# Design review: a helical minibinder against an HNH endonuclease from Bacillota

The target is an HNH endonuclease from Bacillota, a member of a family of enzymes that cut DNA. The chain shown may be one domain of it.

Target sequence: MAGPAPSWKGGCVDIEQKWREAQAIQQKLLEKEQERRHKPIPKAVRKQVYEKYDGHCAYCGRPIAYKDMQVDHIKAKYVGGADELDNYNPACRMCNFYKGTMDIDHFRDQLKLVRDRLHKVYIYRLSLAYGLIKEKDNDIEFYFEKCNKGE

The starting design is a 63-residue minibinder, two helices joined by a short loop.

Starting design: GPTIEEKKKLLRRANDYRLKSLDNMAEFPTDRGEMTDEEAEEIIDKAVDALFMREKLMEAISQ

Here is the predicted structure of the unmutated complex.
């Protein structure tokens, strides 16, 4: 028999403690990723990014306070994305966090799956059953795509 | 090391694992009362396994 497995794998009877340990692993990996990629952007470029969609998130279209804007790489540096204005979009924290290093098409594909993921959540199913929420069959269209149609 | 096209495929898979882990971890507290301990443990294990799979893929991208 091999030595004892890590406490977060098998045999653990304290589910809530196991959950807290999983969250700690997640948080540590997230912090490692952020430290590795954190890179300041010149103030003038940051302002240009903000003005690109008139102070709105390029993806969901919500207005963003300038201090809260995240600068998203449209094409990730891992796959050859450049550090330049044409490869930047303004994003709210929510969209930036979820998109991460996905390209636009992949981000759209993942958003299309969100409703199926919600159907696995107990409280979401209750909300539907009691008519507290209603689902819509919307296509995923980003704010920047809507703006480009106006051209 | 991997080509740009190989990096794109690895990065796509890495993000799929990242989102799988996020979904499982974000949903756990709201569903806990509906789950058996066995179901809860499986969700936690799947979330952690997805985190490690993502790290493995990111390491491969960096070679």
């Amino acid at each position: 028999m091999a030595g004892p497995a890590p406490s977060w794998k098998g045999g653990c009877v304290d589910i809530e403690q196991k959950w807290r340990e999983a969250q700690a692993i997640q948080q540590k990996l997230l912090e490692k990723e952020q430290e590795r990629r954190h890179k300041p952007i010149p103030k003038a470029v940051r302002k240009q990014v903000y003005e690109k969609y008139d102070g709105h998130c390029a993806y969901c279209g919500r207005p963003i306070a300038y201090k809260d804007m995240q600068v998203d790489h449209i094409k990730a540096k891992y796959v050859g994305g450049a550090d330049e204005l044409d490869n930047y979009n303004p994003a709210c924290r929510m969209c930036n966090f979820y998109k991460g290093t996905m390209d636009i098409d992949h981000f759209r594909d993942q958003l299309k799956l969100v409703r199926d993921r919600l159907h696995k959540v107990y409280i979401y199913r209750l909300s539907l059953a009691y008519g507290l929420i209603k689902e819509k069959d919307n296509d995923i269209e980003f704010y920047f795509e809507k703006c480009n149609k106006g051209e | 090391g991997p080509t740009i096209e190989e990096k794109k495929k690895l990065l796509r898979r890495a993000n799929d694992y990242r989102l799988k882990s996020l979904d499982n971890m974000a949903e756990f507290p709201t569903d806990r009362g509906e789950m058996t301990d066995e179901e809860a443990e499986e969700i936690i294990d799947k979330a952690v396994d997805a985190l490690f799979m993502r790290e493995k893929l990111m390491e491969a991208i960096s070679q």

Helix 1 of the binder covers two areas of the target. Its early residues, K8 and L11, sat on the target loop at Y78 and V79, while N15, D16, R18 and L19 faced the stretch from F97 to Q110. R18 hydrogen-bonded through its side chain to the target backbone at F97, Y98 and K99, and D23 formed a salt bridge with target R117. Helix 2 ran beside the target's long early helix: E41 and D45 paired with K18, I44 packed on K18 and W19, and R54 paired with E33. All structures and all binding outcomes described here were computed, not measured.

Each candidate below was compared with the running best, which at first was the starting design.

## 1. R54W + S62R

This candidate paired two swaps late in helix 2, R54W and S62R, and is expected to be a stronger binder than the starting design. R54 had held a salt bridge with target E33. W54 gave that up and packed on L29, L30 and E33 instead, while R62, replacing a serine with no steady contact, formed its own salt bridge with E33, although it also sat near the like-charged R36. A plausible reading is that the pair kept a charge partner for E33 and added greasy contact, but the swaps were not separated. Both were carried forward.

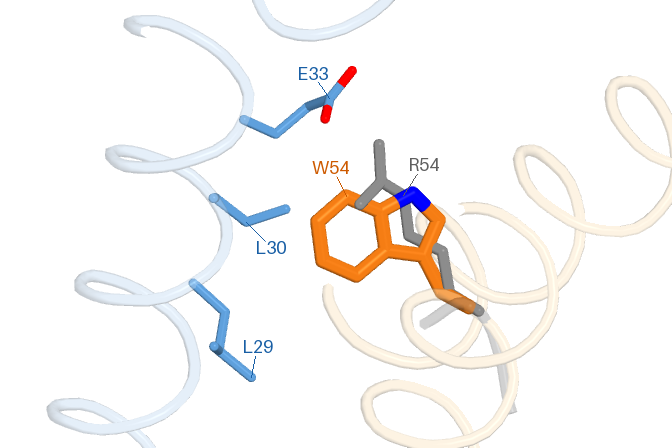
Close-up of R54W with target residues L29, L30 and E33; the old side chain is gray, the new one orange and the target blue. Here and below, any dashes link polar atoms that lie close in one sampled model; only those that persist from model to model count as bonds in the text.

## 2. L19N

L19N, in the middle of helix 1, left predicted binding unchanged. L19 had packed on target Y98, M102 and Q110; the smaller, polar N19 kept M102 and Q110 but lost Y98. Nearby, R12 lost its salt bridge with D109, while the binder's E27 gained one with K120. These losses and gains may have offset each other, though the contacts do not settle it. The running best stayed as it was.

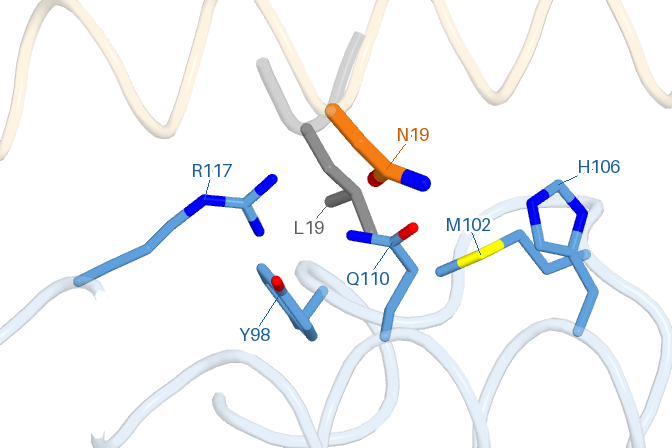
Close-up of L19N with target residues Y98, M102, H106, Q110 and R117.

## 3. L11T + L51G

Here L11T in helix 1 was joined to L51G in helix 2, and the candidate is predicted to bind far worse. L11 had packed on target Y78, V79 and T101, and L51 on I25, Q26 and L29. Neither replacement settled into a position the model was sure of. Both swaps removed greasy bulk from greasy surroundings, which probably explains the loss, but how much each contributed is unknown. Neither was kept.

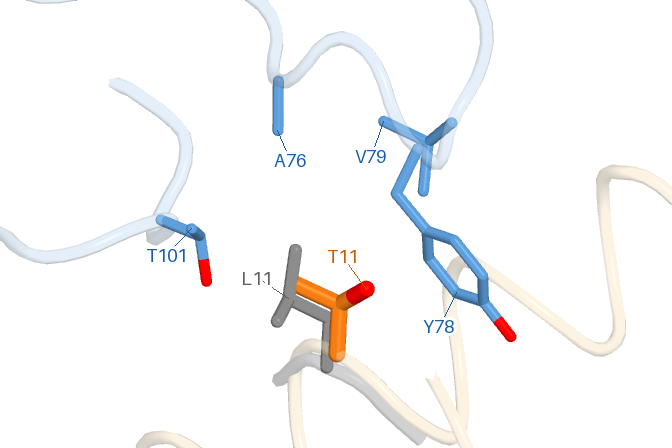
Close-up of L11T with target residues A76, Y78, V79 and T101.

## 4. F28M

The F28M swap, near the end of helix 1, is predicted to bind about as well as the running best. F28 had packed on target I15 and W19. M28 still packed on W19 and its backbone hydrogen-bonded there, while the binder's A40 took up contact with I15. Methionine is also greasy and fairly large, which may be why the exchange cost nothing. The running best was retained.

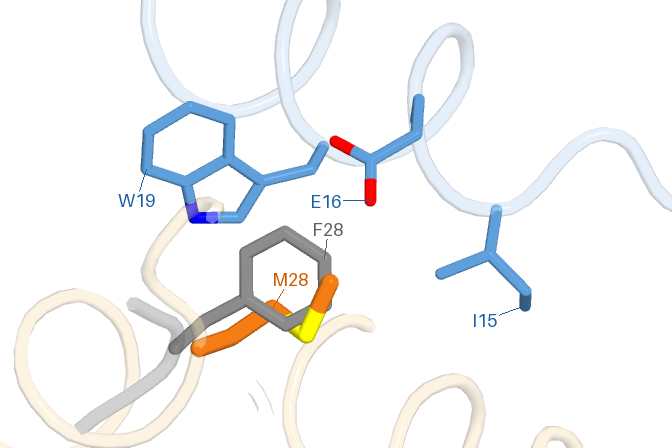
Close-up of F28M with target residues I15, E16 and W19.

## 5. I61V

With I61V, close to the end of helix 2, predicted binding was again level. Isoleucine and valine both packed on target Y78, and R62 now touched that tyrosine too. Valine is only slightly smaller and just as greasy, so a tie is unsurprising. The swap was not carried forward.

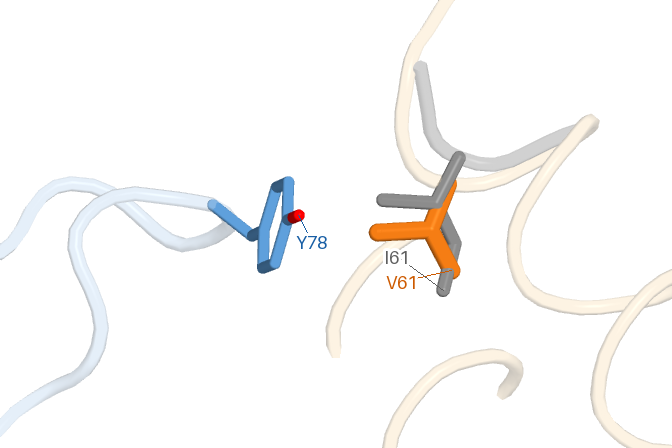
Close-up of I61V with target residue Y78.

## 6. L19M + D45P

This candidate combined L19M in helix 1 with D45P in helix 2, and its predicted binding was reduced. M19 packed on the same target residues as L19 had: Y98, M102 and Q110. D45, by contrast, had formed a salt bridge with K18, and P45 made no steady contact. The lost charge pair is the likelier cause, and proline also tends to disrupt a helix, but L19M was not tried alone. The running best stood.

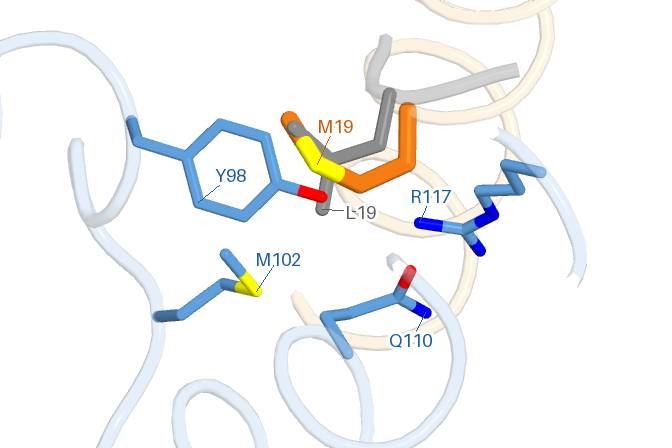
Close-up of L19M with target residues Y98, M102, Q110 and R117.

## 7. N15W

N15W, on helix 1, is expected to be a far weaker binder. Yet W15 kept the hydrogen bond to target T101 and the packing on M102, and added contact with G100 and T101. Elsewhere, R18 lost its bond to the backbone of K99, S21 lost a backbone bond to Q26, and L51 no longer packed on L29. Tryptophan's bulk may have cost more around it than it gained, though the contacts do not fully explain so large a drop. N15 remained.

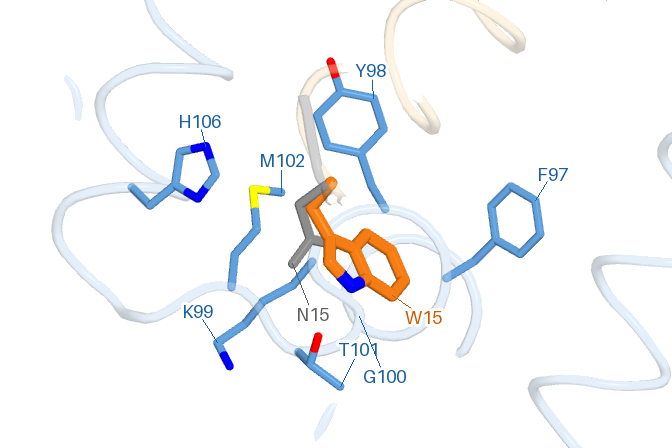
Close-up of N15W with target residues F97, Y98, K99, G100, T101, M102 and H106.

## 8. K7L

Next came K7L, early in helix 1, which left predicted binding essentially where it was. Both lysine and leucine made only marginal contact with target Y78 and V79. At such a fringe position, trading charge for grease probably had little to act on. K7 stayed in the running best.

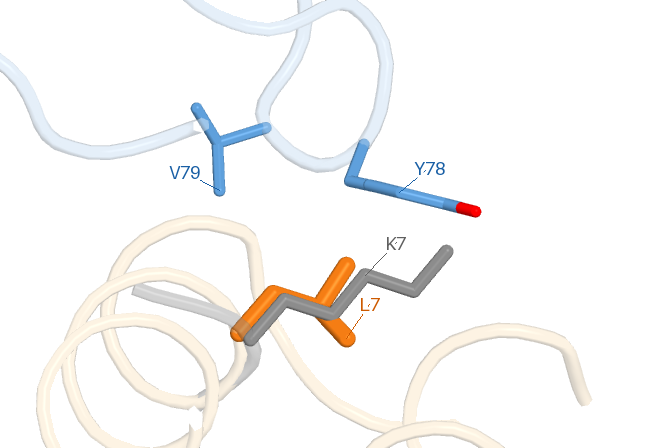
Close-up of K7L with target residues Y78 and V79.

## 9. K7P + G33L

K7P was tried together with G33L, in the loop between the helices, and the candidate is inferior by the computed score. P7 touched Y78 and V79 as lightly as lysine had. L33 lost G33's slight contact with target Y122, although neighbouring E34 now packed there. The contacts changed little, so the cause may lie in the binder's own fold: proline suits a helix poorly. G33L cannot be excluded. Neither swap was adopted.

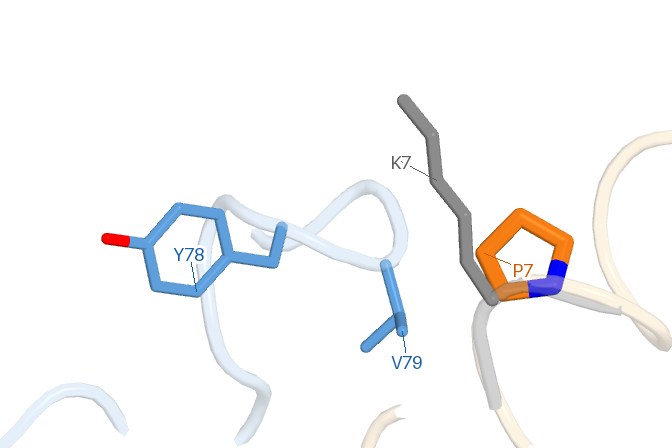
Close-up of K7P with target residues Y78 and V79.

## 10. D16S + E55W

D16S on helix 1 and E55W on helix 2 together gave no predicted change in binding. D16 had hydrogen-bonded to target H106 and Q110, and S16 only grazed them. W55, replacing a glutamate without steady contact, packed on L29, K32 and R36. The new packing may have paid for the lost bonds, but only separate tests could show that. The running best was unaltered.

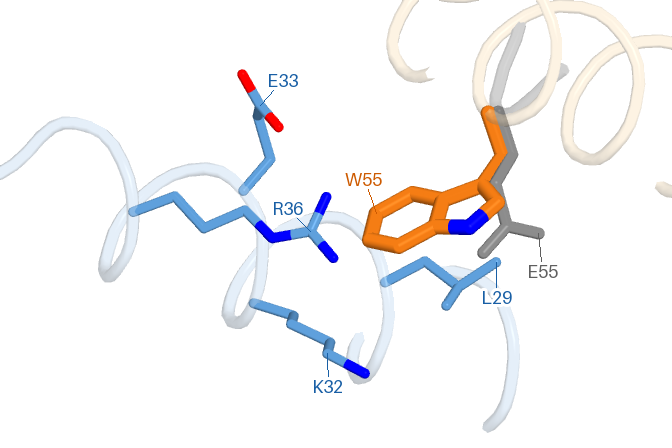
Close-up of E55W with target residues L29, K32, E33 and R36.

## 11. L22I + W54F

For L22I on helix 1 with W54F on helix 2, the prediction was another tie. I22 kept its contact with target F97 and added L30. F54 held L30 and E33 but let go of L29, while L51 picked up L30. Each swap traded one greasy side chain for another, which fits the flat result. L22 and W54 were retained.

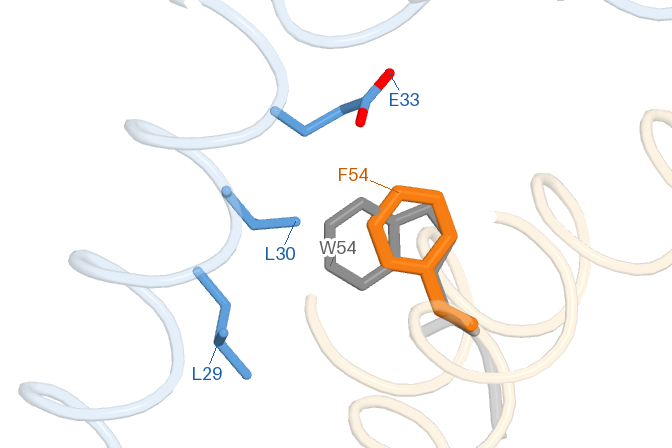
Close-up of W54F with target residues L29, L30 and E33.

## 12. E27Q + E34Q

E27Q, late in helix 1, and E34Q, in the loop, are together predicted to strengthen binding. E27 had packed on target K120, and Q27 only brushed it. E34 had no steady contact, whereas Q34 packed on Y122. M25 also gained contacts with W19 and Q26. Neither glutamate had a salt bridge to lose, so shedding charge may have been cheap, but the contacts do not show which swap mattered. Both joined the running best.

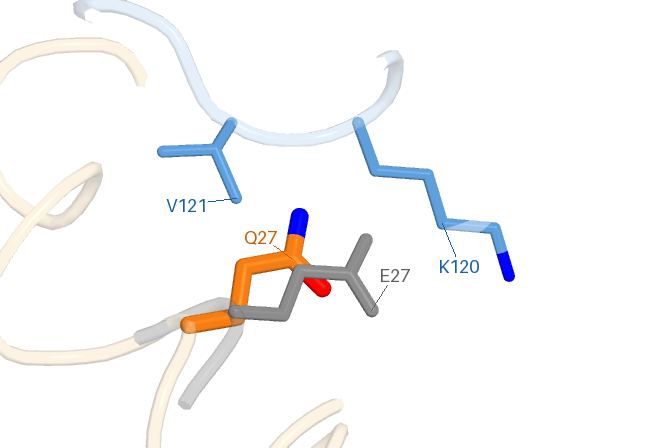
Close-up of E27Q with target residues K120 and V121.

## 13. T30L

T30L, at the end of helix 1, was tested alone and is predicted to bind better. T30 had made only slight contact with target V121 and Y122, while L30 packed firmly on V121. D23 lost some packing on R117. The larger, greasier side chain probably suits the valine better. L30 was carried forward.

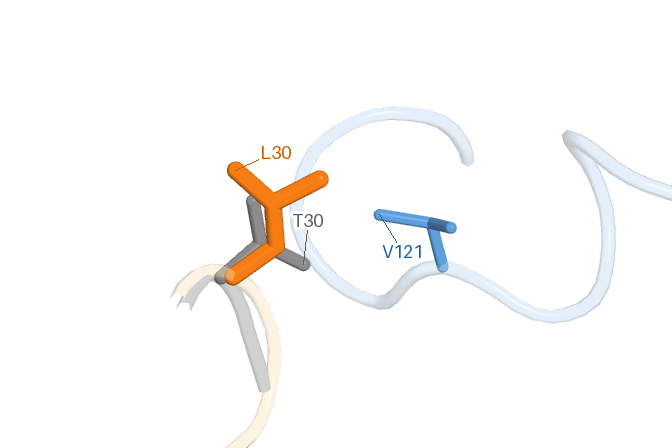
Close-up of T30L with target residue V121.

## 14. R12W + R18Y

Two helix 1 arginines were replaced in this candidate, R12W and R18Y, and it is predicted to bind worse. W12 still packed on target H106 but lost the salt bridge with D109. Y18 kept its packing on L30 and a bond to the backbone of F97, but not those to Y98 and K99. Lost charge and hydrogen bonding probably outweighed the added aromatic surface, with the share of each swap unknown. Both arginines stayed.

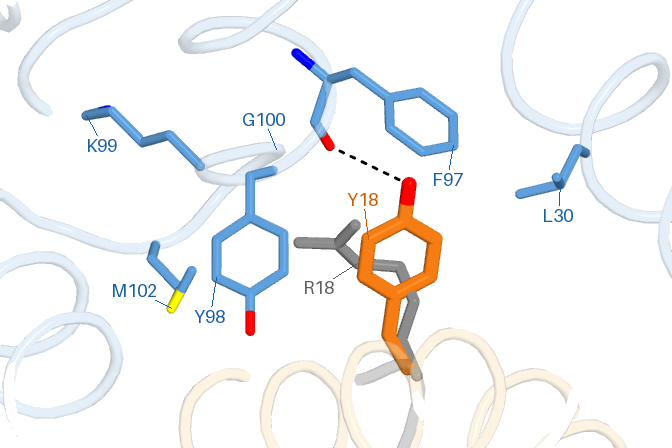
Close-up of R18Y with target residues L30, F97, Y98, K99, G100 and M102.

## 15. L30W + V48A

L30W was paired with V48A, in the middle of helix 2, and predicted binding was reduced. W30 kept V121 and added target I123, so its contacts grew. V48 had packed on A22, and the smaller A48 made no steady contact. That lost packing may account for the result, but a penalty from the bulky tryptophan cannot be ruled out. L30 and V48 were kept.

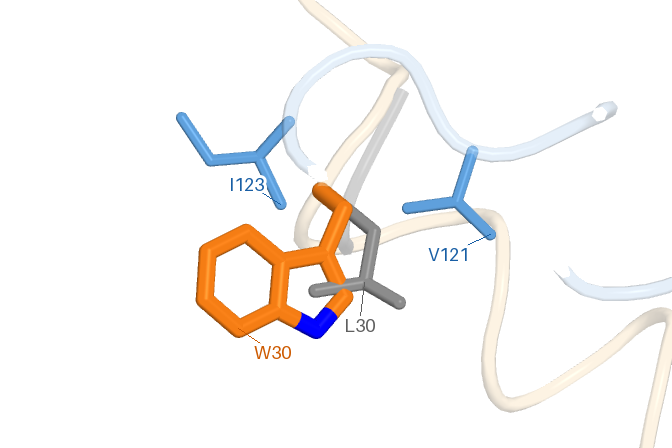
Close-up of L30W with target residues V121 and I123.

## 16. N15S + L22Y

The candidate with N15S and L22Y, both on helix 1, is expected to be a weaker binder. S15 still packed on target M102 but lost the hydrogen bond to T101. Y22 held F97 but not L30, and S21 lost its bonds to Q26. Fewer polar and greasy contacts fit the decline, though the two swaps cannot be told apart. The running best was left in place.

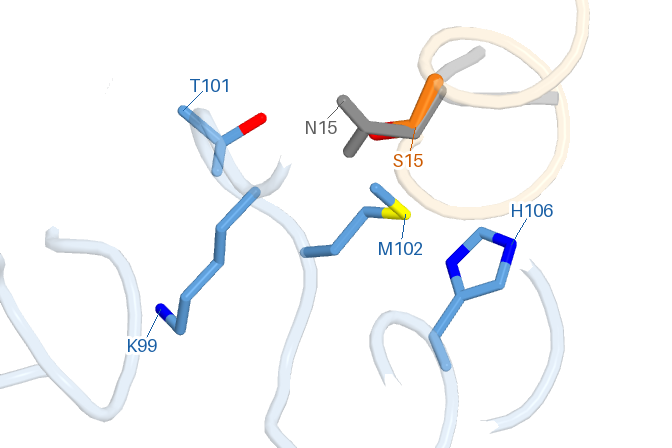
Close-up of N15S with target residues K99, T101, M102 and H106.

## The final design

The overall best was the candidate from trial 13, which carries R54W, S62R, E27Q, E34Q and T30L. It is predicted to bind far better than the starting design, through a confidently modelled interface.

Final design: GPTIEEKKKLLRRANDYRLKSLDNMAQFPLDRGQMTDEEAEEIIDKAVDALFMWEKLMEAIRQ

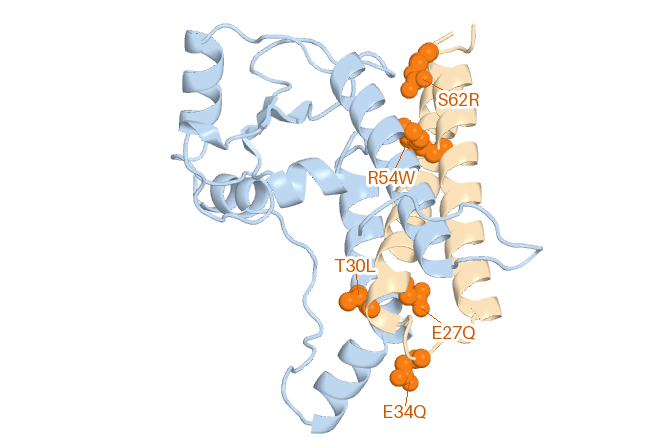
The whole final complex, with the target pale blue, the binder pale orange and the side chains that differ from the start as orange spheres.

## What this target wants from a binder

The predictions favor greasy side chains where the binder meets greasy parts of the target. The clearest case is position 30, where leucine on V121 helped by itself; tryptophan there came only with V48A, so it remains doubtful. Positions 11 and 51 appear to need greasy bulk, though they were cut back together. Positions 28 and 61 tolerated similar greasy replacements, and 54 accepted tryptophan or phenylalanine, each tested alongside another swap.

Polar contacts deserve equal care. N15 is best kept: tryptophan there was strongly unfavorable, and serine was part of a weaker pair. R12 and R18, facing D109 and the backbone from F97 to K99, are also worth keeping, as is D45 opposite K18, though none was tested alone. Near E33, an arginine at 62 looks useful. Glutamine at 27 and 34 is a reasonable choice, with the credit unassigned.

Some positions allow freedom. Leucine did as well as lysine at 7, and asparagine matched leucine at 19. What to avoid is proline within the helices, since both candidates carrying one fared worse, and extra bulk added only because it makes more contacts, as N15W showed.